The target is a GCN5-related N-acetyltransferase from Ligilactobacillus saerimneri.

Target sequence: MADLEQLQVVSVLTFFNSYKSDADVLDMAIYTQHELNLSHLKNELADEDNEFYLIEDLDEHVILAYTKLTRTPEFEGVRPQNSNELLEISRLYTTRGFAGHGLGKQLLQHAEKRAQELGIQELVLCAWKFNFGGLKFYKREGFVTVKEMDYPLGYELRPCPVMYKHL

Starting minibinder, 76 residues: SEEEDEQNERFLKTLGKYVPPPFREMFRQQPEEARRFVKALRSGDFDEFMKIHREMVEEYVKDNPEDEAVLMDFFN

Folding the sequences together gives this model.
Amino acid sequence: MADLEQLQVVSVLTFFNSYKSDADVLDMAIYTQHELNLSHLKNELADEDNEFYLIEDLDEHVILAYTKLTRTPEFEGVRPQNSNELLEISRLYTTRGFAGHGLGKQLLQHAEKRAQELGIQELVLCAWKFNFGGLKFYKREGFVTVKEMDYPLGYELRPCPVMYKHL
Amino acid sequence: SEEEDEQNERFLKTLGKYVPPPFREMFRQQPEEARRFVKALRSGDFDEFMKIHREMVEEYVKDNPEDEAVLMDFFN
């Protein structure tokens, strides 16, 4: 595992780059302070329902991409049909300069393999409604939109399609 | 605090791995501004962060004009 501080740097940078054009600066500040501080990230890493998977450049010791997978009995009203849990892709990011190198697909392939190992048949996620690149990527990889939710980002509620894939 | 300052300095050193090469020299030449930059970035004060970034680049490119595009484009 890359150290906690490296995870924080990558998380802040990928979050900033993902939302800087579209989100209110105050809302981004609130999210960063509450969700991306060292204490919170440490707690997420310690939670048995969360799994972090990193793609690293071993020679340079940098994180190229990461995903956070969360086991859950339901997600926004979506419930598993034939198992006890869903596997939520709660974060999936590539670092600047590595987008389009197939790392996102590699992270999704890992998520599918982990779901199979855990006896989970269904993946879920939500993505911001206007994250067109992300939505296109997930649709290409077999996800379908099943509903929309409001996701809190600071004081803002963002419409986020809930996307689903049966494996 | 001294603990927060140490965390900011470790963050800055780690950040150097994720930014284009001219950033490291710019931070070295402007250490007080680099500390403010990291504090703003870690707290999500992105207006202040971008302001400090712009000021640091403007100072740095006086002697390094060839680096302006890479330094400005990375965060824009």
């Amino acid at each position: 595992m890359a150290d906690l501080e490296q995870l924080q740097v990558v998380s802040v940078l990928t979050f900033f780059n993902s939302y800087k054009s579209d989100a209110d600066v105050l809302d981004m500040a609130i999210y960063t302070q509450h969700e991306l501080n060292l204490s919170h990230l440490k707690n997420e890493l310690a939670d048995e329902d969360n799994e972090f998977y990193l793609i690293e450049d071993l020679d340079e010791h940098v994180i190229l991409a990461y995903t956070k997978l969360t086991r859950t009995p339901e997600f926004e009203g979506v419930r598993p049909q034939n198992s006890n849990e869903l596997l939520e892709i709660s974060r999936l990011y590539t670092t600047r300069g590595f987008a389009g190198h197939g790392l996102g697909k590699q992270l999704l392939q890992h998520a599918e393999k982990r779901a199979q190992e855990l006896g989970i048949q269904e993946l879920v996620l939500c993505a911001w409604k206007f994250n067109f690149g992300g939505l296109k990527f997930y649709k290409r990889e077999g996800f379908v939109t099943v509903k929309e939710m409001d996701y809190p980002l600071g004081y803002e509620l963002r419409p986020c399609p809930v996307m689903y894939k049966h494996l | 605090s001294e603990e927060e300052d140490e965390q900011n300095e470790r963050f800055l050193k780690t950040l150097g791995k994720y930014v284009p090469p001219p950033f490291r020299e710019m931070f070295r030449q402007q250490p007080e501004e680099a500390r403010r930059f990291v504090k703003a970035l870690r707290s999500g004060d992105f207006d202040e962060f971008m302001k400090i970034h712009r000021e640091m680049v403007e100072e740095y490119v006086k002697d390094n004009p060839e680096d302006e595009a890479v330094l400005m484009d990375f965060f824009n």

Nothing was measured in a lab, and every structure and outcome here is a computer prediction.

The first step, D47M in the binder's fourth helix, appeared to impair predicted binding. D47 had rested against the target's V25. Methionine might seem a natural partner for valine, but the variant could not be placed on the target with confidence, leaving the cause unclear. The starting design remained the baseline.

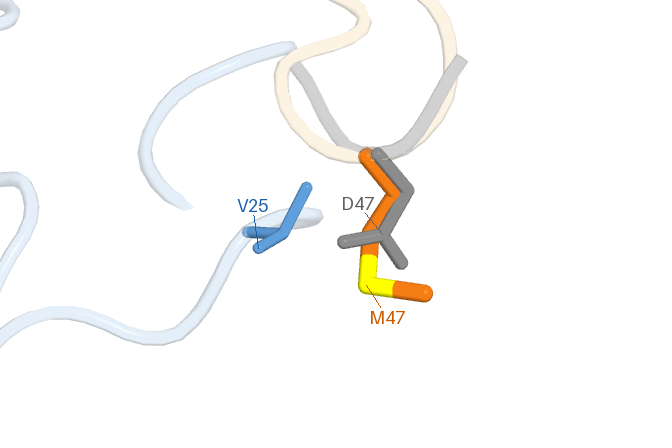
D47M laid onto the earlier pose near the target's V25, with the old side chain in gray, the new one in orange and target residues in blue. The close-ups each come from a single predicted structure, whose polar contacts are dashed; only those that persist from model to model count as bonds in the text.

As a variant of the baseline, F75Y was predicted to be a weaker binder. F75, in the binder's tail, had leaned on the target's F16 and hydrogen bonded through its backbone to the target's K20. Tyrosine adds only a hydroxyl, which may have been unwelcome at a greasy contact, though no reliable pose emerged to show it. F75 stayed.

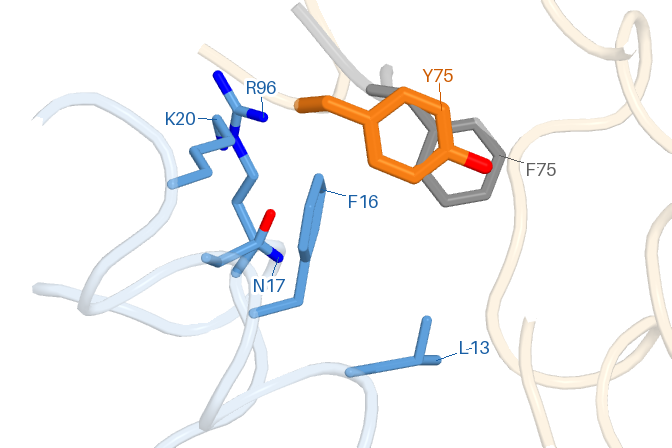
F75Y with the target's L13, F16, N17, K20 and R96.

Next came Q7R/R10Q in the first helix, which worsened predicted binding considerably. Q7 had touched the target's L38, and R10 had formed a salt bridge with the target's E5. Moving the positive charge from position 10 to 7 may have forfeited that pairing, but the pose was uncertain and neither substitution was tested alone. Both were dropped.

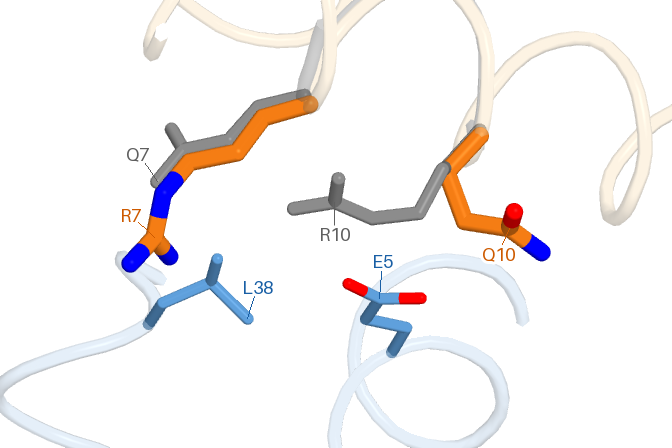
Q7R/R10Q with the target's E5 and L38.

If Y18L were made, the prediction said, binding would be about the same. Y18, in the first helix, had touched the target's Q6, V9, V10, L13 and V62, with hydrogen bonds to Q6 and the backbone of I63. Leucine touched V9 and I63 and bonded to the latter backbone to backbone, while the binder's K17 lost the target's V62. The aromatic ring seemed dispensable despite its many contacts, but with no gain, the baseline stood.

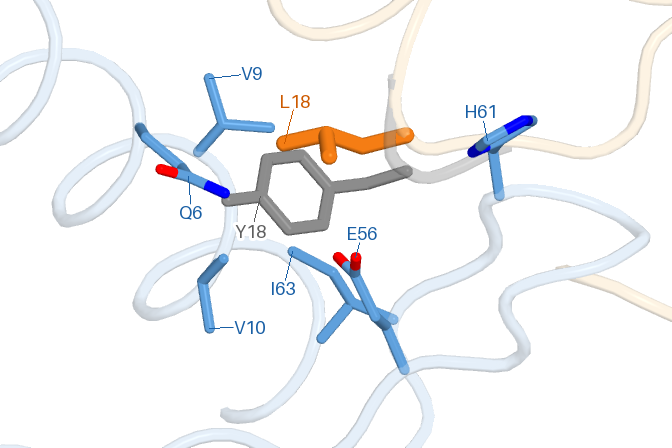
Y18L, with the old binder laid onto the new pose, beside the target's Q6, V9, V10, E56, H61 and I63.

For T14A/E58A, the computed outcome was positive for binding. T14, in the first helix, had sat against the target's Q6 and V9. Alanine touched the target's E5 instead, and the binder's F46 gained a contact with the target's V12. Position 58, in the fourth helix, had no lasting contact before or after. A smaller, helix-friendly residue at 14 may have let the helices settle together, although the two substitutions could not be separated. This became the baseline.

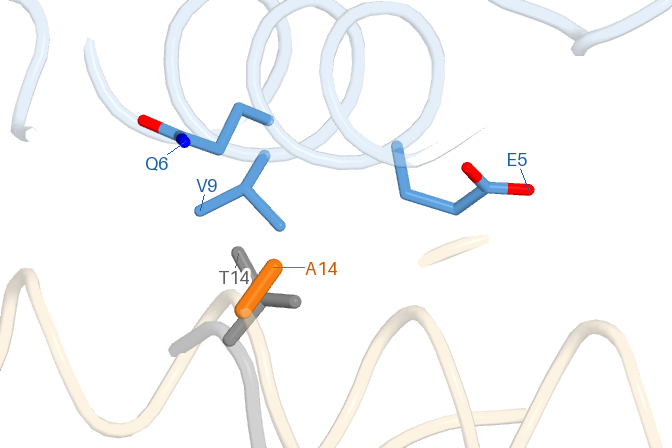
T14A with the target's E5, Q6 and V9.

Following F49M in the fourth helix, the binder was expected to hold the target less tightly. Methionine still met the target's F16, but as a flexible chain in place of a ring. The binder's Q7, R10 and F11 lost the target's L38, E5 and Q8, respectively. New contacts from the binder's A14 to V9, K17 to D57 (a salt bridge) and Y18 to F98 apparently did not compensate, and the baseline was unchanged.

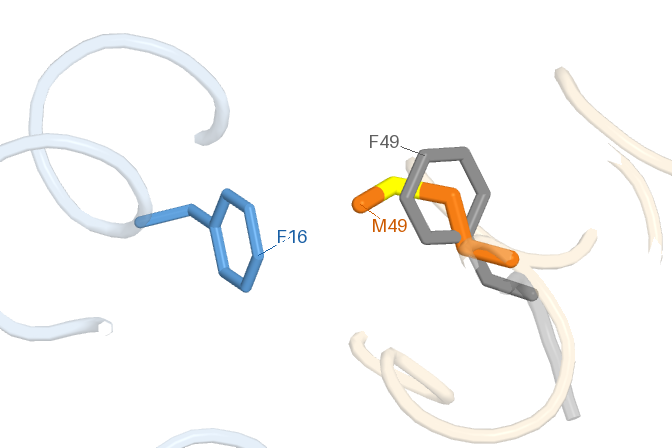
F49M with the target's F16.

Y18Q/P21K/F74V appeared to impair predicted binding severely. Y18 had been lying among the target's Q6, V9, V10 and V62, while P21, in the second helix, had no regular partner. F74, in the fifth helix, had rested on the target's R96 and bonded to it through its backbone. With two aromatic rings gone and no dependable pose, this step alone could not assign the blame. The set was discarded.

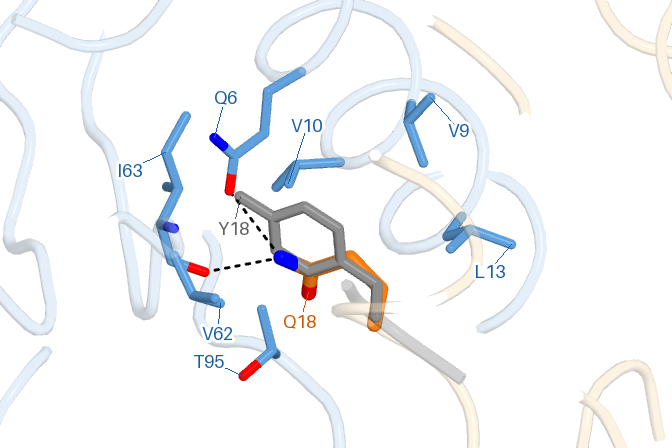
Y18Q with the target's Q6, V9, V10, L13, V62, I63 and T95.

On the same baseline, Y18Q/P21K was predicted to be a stronger binder. Glutamine, slimmer than tyrosine but still able to hydrogen bond, kept the target's V9 and V10 and the bond to the backbone of I63. K21 made no consistent contact. The binder's L41 gained the target's L13, and its K17 lost the target's V62. The pair became the baseline, with the credit undivided. The comparison also singled out F74V as the source of the previous step's large loss.

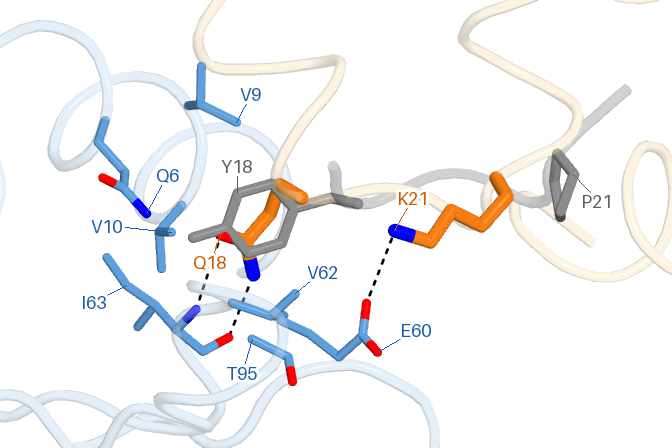
Y18Q/P21K with the target's Q6, V9, V10, E60, V62, I63 and T95.

Then came V61S/F74V, which worsened predicted binding sharply and left no trustworthy pose. V61, in the fourth helix, had not been engaging the target, and F74 had offered only its backbone bond to the target's R96. Valine can make that bond too, so the ring may have mattered for holding the binder's end in shape. V61S could have contributed, but F74V had now featured in two large losses. Neither was kept.

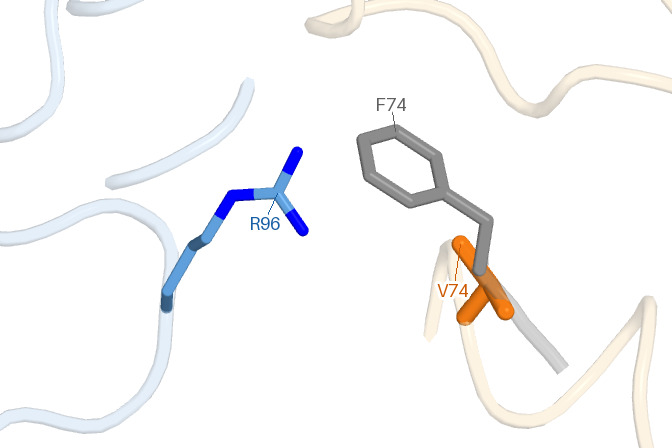
F74V with the target's R96.

If F49M were made on this newer baseline, binding would probably be compromised, according to the prediction. Methionine again stayed on the target's F16, and the binder's Q7, R10 and F11 lost the same partners as before. This time the gains ran from the binder's K17 to E60, Q18 to T95 and R42 to V9. The effect of this swap seemed to reach across the interface, and it was again set aside.

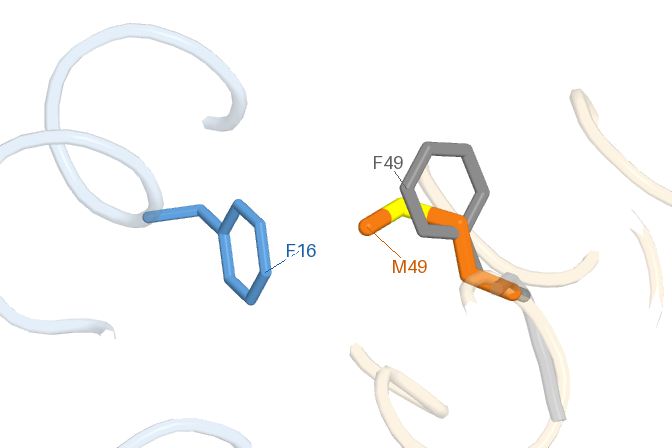
F49M beside the target's F16.

For K17N/F49M, the computed outcome was negative for binding. K17, in the first helix, had only grazed the target's E60, H61 and V62, and asparagine found no stable partner. M49 remained on the target's F16, and the same first-helix contacts disappeared, while the binder's Q18 reached T95 and its R42 reached Q8. The result resembled F49M alone, so the baseline held.

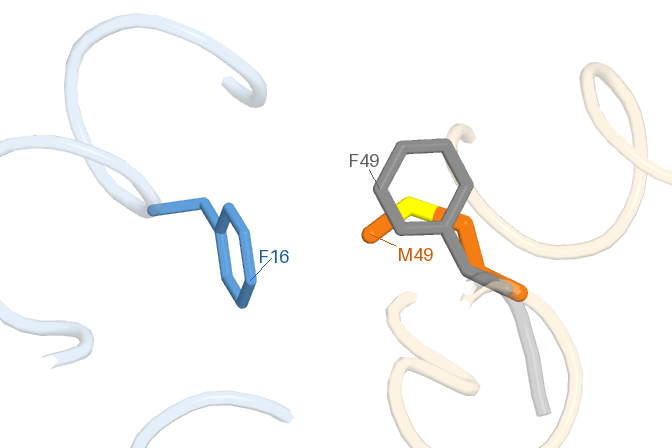
F49M, from the K17N/F49M variant, with the target's F16.

Following D5E/K17G/F49M, the binder was expected to grip the target more tightly. The pose shifted, and G17 lightly brushed the target's V62, I63, L64 and T95. M49 stayed on the target's F16, and position 5, in the first helix, remained out of contact. The familiar first-helix contacts vanished again, but now the binder's Q7 hydrogen bonded to the target's E5, while R10 formed a salt bridge with D3 and a backbone hydrogen bond to Q6.

Since F49M alone had hurt the prediction, the difference lay with D5E, K17G or both. A plausible reading is that glycine, having no side chain, let the helix approach the target's strand around I63, which neither lysine nor asparagine allowed. All three substitutions entered the baseline.

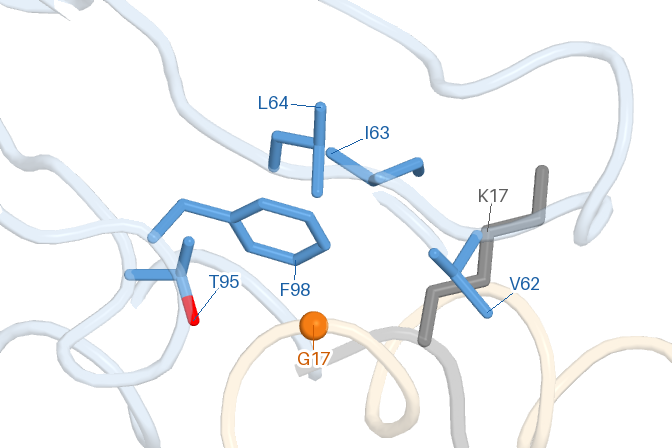
K17G, with the old binder laid onto the new pose, beside the target's V62, I63, L64, T95 and F98.

R36E/E59K appeared to impair predicted binding greatly. These positions, in the third and fourth helices, had no sustained target contact with either charge. Even so, the binder's R10 lost its bond to the target's Q6, and its K13 lost a contact with E56 and a backbone bond with I63. The damage seemed indirect, and the pair was rejected.

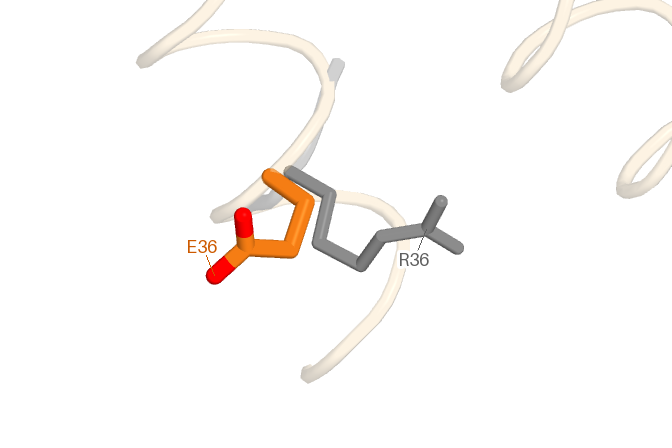
R36E, with no target residue close enough to draw.

By itself, E59K was predicted to be a stronger binder than the baseline, and it was carried forward. Lysine was no more in contact than glutamate had been, so the contacts did not explain the gain. Extra positive charge may suit a target rich in acidic residues. The result also traced the preceding loss to R36E, which moved the charge the other way.

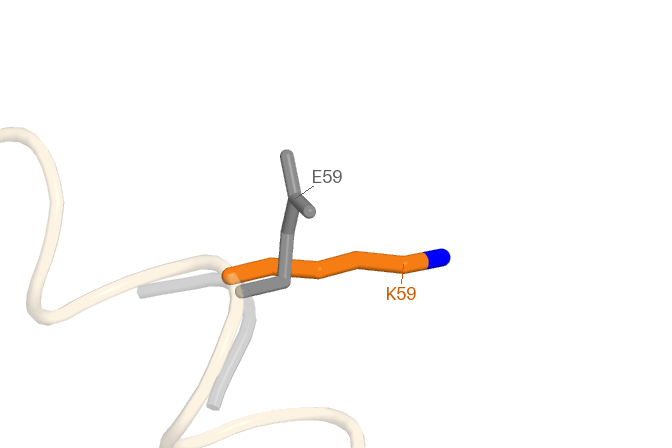
E59K, with no target residue near enough to show.

Next was K13E/E33L/D45N, which worsened predicted binding by a wide margin and gave no credible pose. K13, in the first helix, had formed a salt bridge with the target's E56 and a backbone bond with I63. The binder's E33, in the third helix, and D45, in a loop, had no regular partners. A glutamate facing E56 would turn attraction into repulsion, making K13E the likeliest cause, though it was not isolated. None was kept.

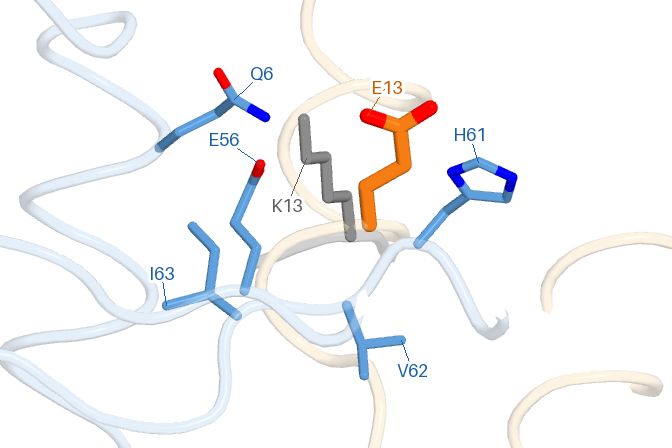
K13E laid onto the earlier pose, with the target's Q6, E56, H61, V62 and I63.

If S43T/L71I were made, predicted binding would suffer. Position 43, in the third helix, kept its backbone bond to the target's Q33, and position 71, in the fifth, stayed out of contact. The binder's Q18, however, lost a backbone bond to the target's N17. Both new residues branch close to the backbone, which helices tend to dislike, so either might have disturbed the fit. The baseline stood.

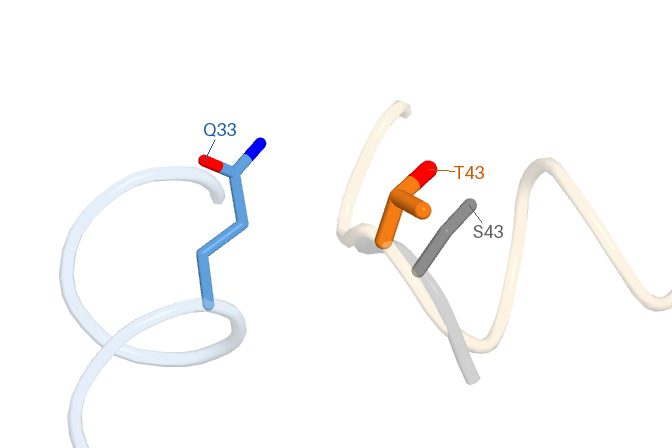
S43T with the target's Q33.

For R24Q in the second helix, the computed outcome was negative for binding. Arginine had formed a salt bridge with the target's E60, hydrogen bonded to its backbone and lain against V62. The shorter, neutral glutamine merely skimmed V62. The binder's K13 gained a contact with the target's I63, and its Q18 traded a backbone bond to N17 for new bonds to T14 and N17, but these apparently could not replace the charge pair. R24 stayed.

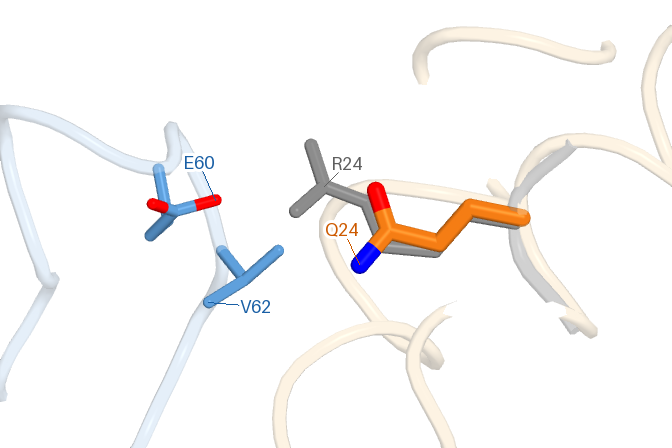
R24Q with the target's E60 and V62.

The best design overall was therefore the baseline set by E59K, carrying D5E/T14A/K17G/Y18Q/P21K/F49M/E58A/E59K. It was predicted to bind far better than the start, with a confidently modelled interface.

Final sequence: SEEEEEQNERFLKALGGQVPKPFREMFRQQPEEARRFVKALRSGDFDEMMKIHREMVAKYVKDNPEDEAVLMDFFN

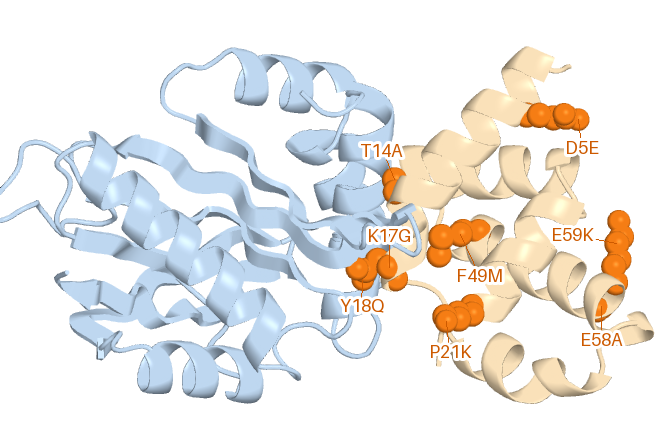
The final complex, with the target in pale blue, the binder in pale orange and the side chains that differ from the start as orange spheres.

For this target, the predictions favored hydrophobic cover over the helical surface formed by its V9, V12, L13 and F16. The binder's F11, A14, L15 and L41 supplied part of it, while F46, M49 and F75 gathered around F16. They also favored small residues at binder positions 14 and 17, with G17 bonding backbone to backbone with the target's I63, and accepted glutamine at 18, against the target's L13 and T14. Each of those changes arrived in company, and methionine at 49 appeared in an improved design only alongside D5E/K17G.

Around that patch, the predictions favored long, positive side chains facing the target's acids: the binder's R10 with D3, K13 with E56, K21 and R24 with E60, and R42 with E5. They argued against neutralizing R24, making position 36 or probably 13 acidic, and replacing F74 with valine, F75 with tyrosine or D47 with methionine. Binder positions 36 and 59 affected the predictions without any steady contact, so charge away from the interface deserved attention too.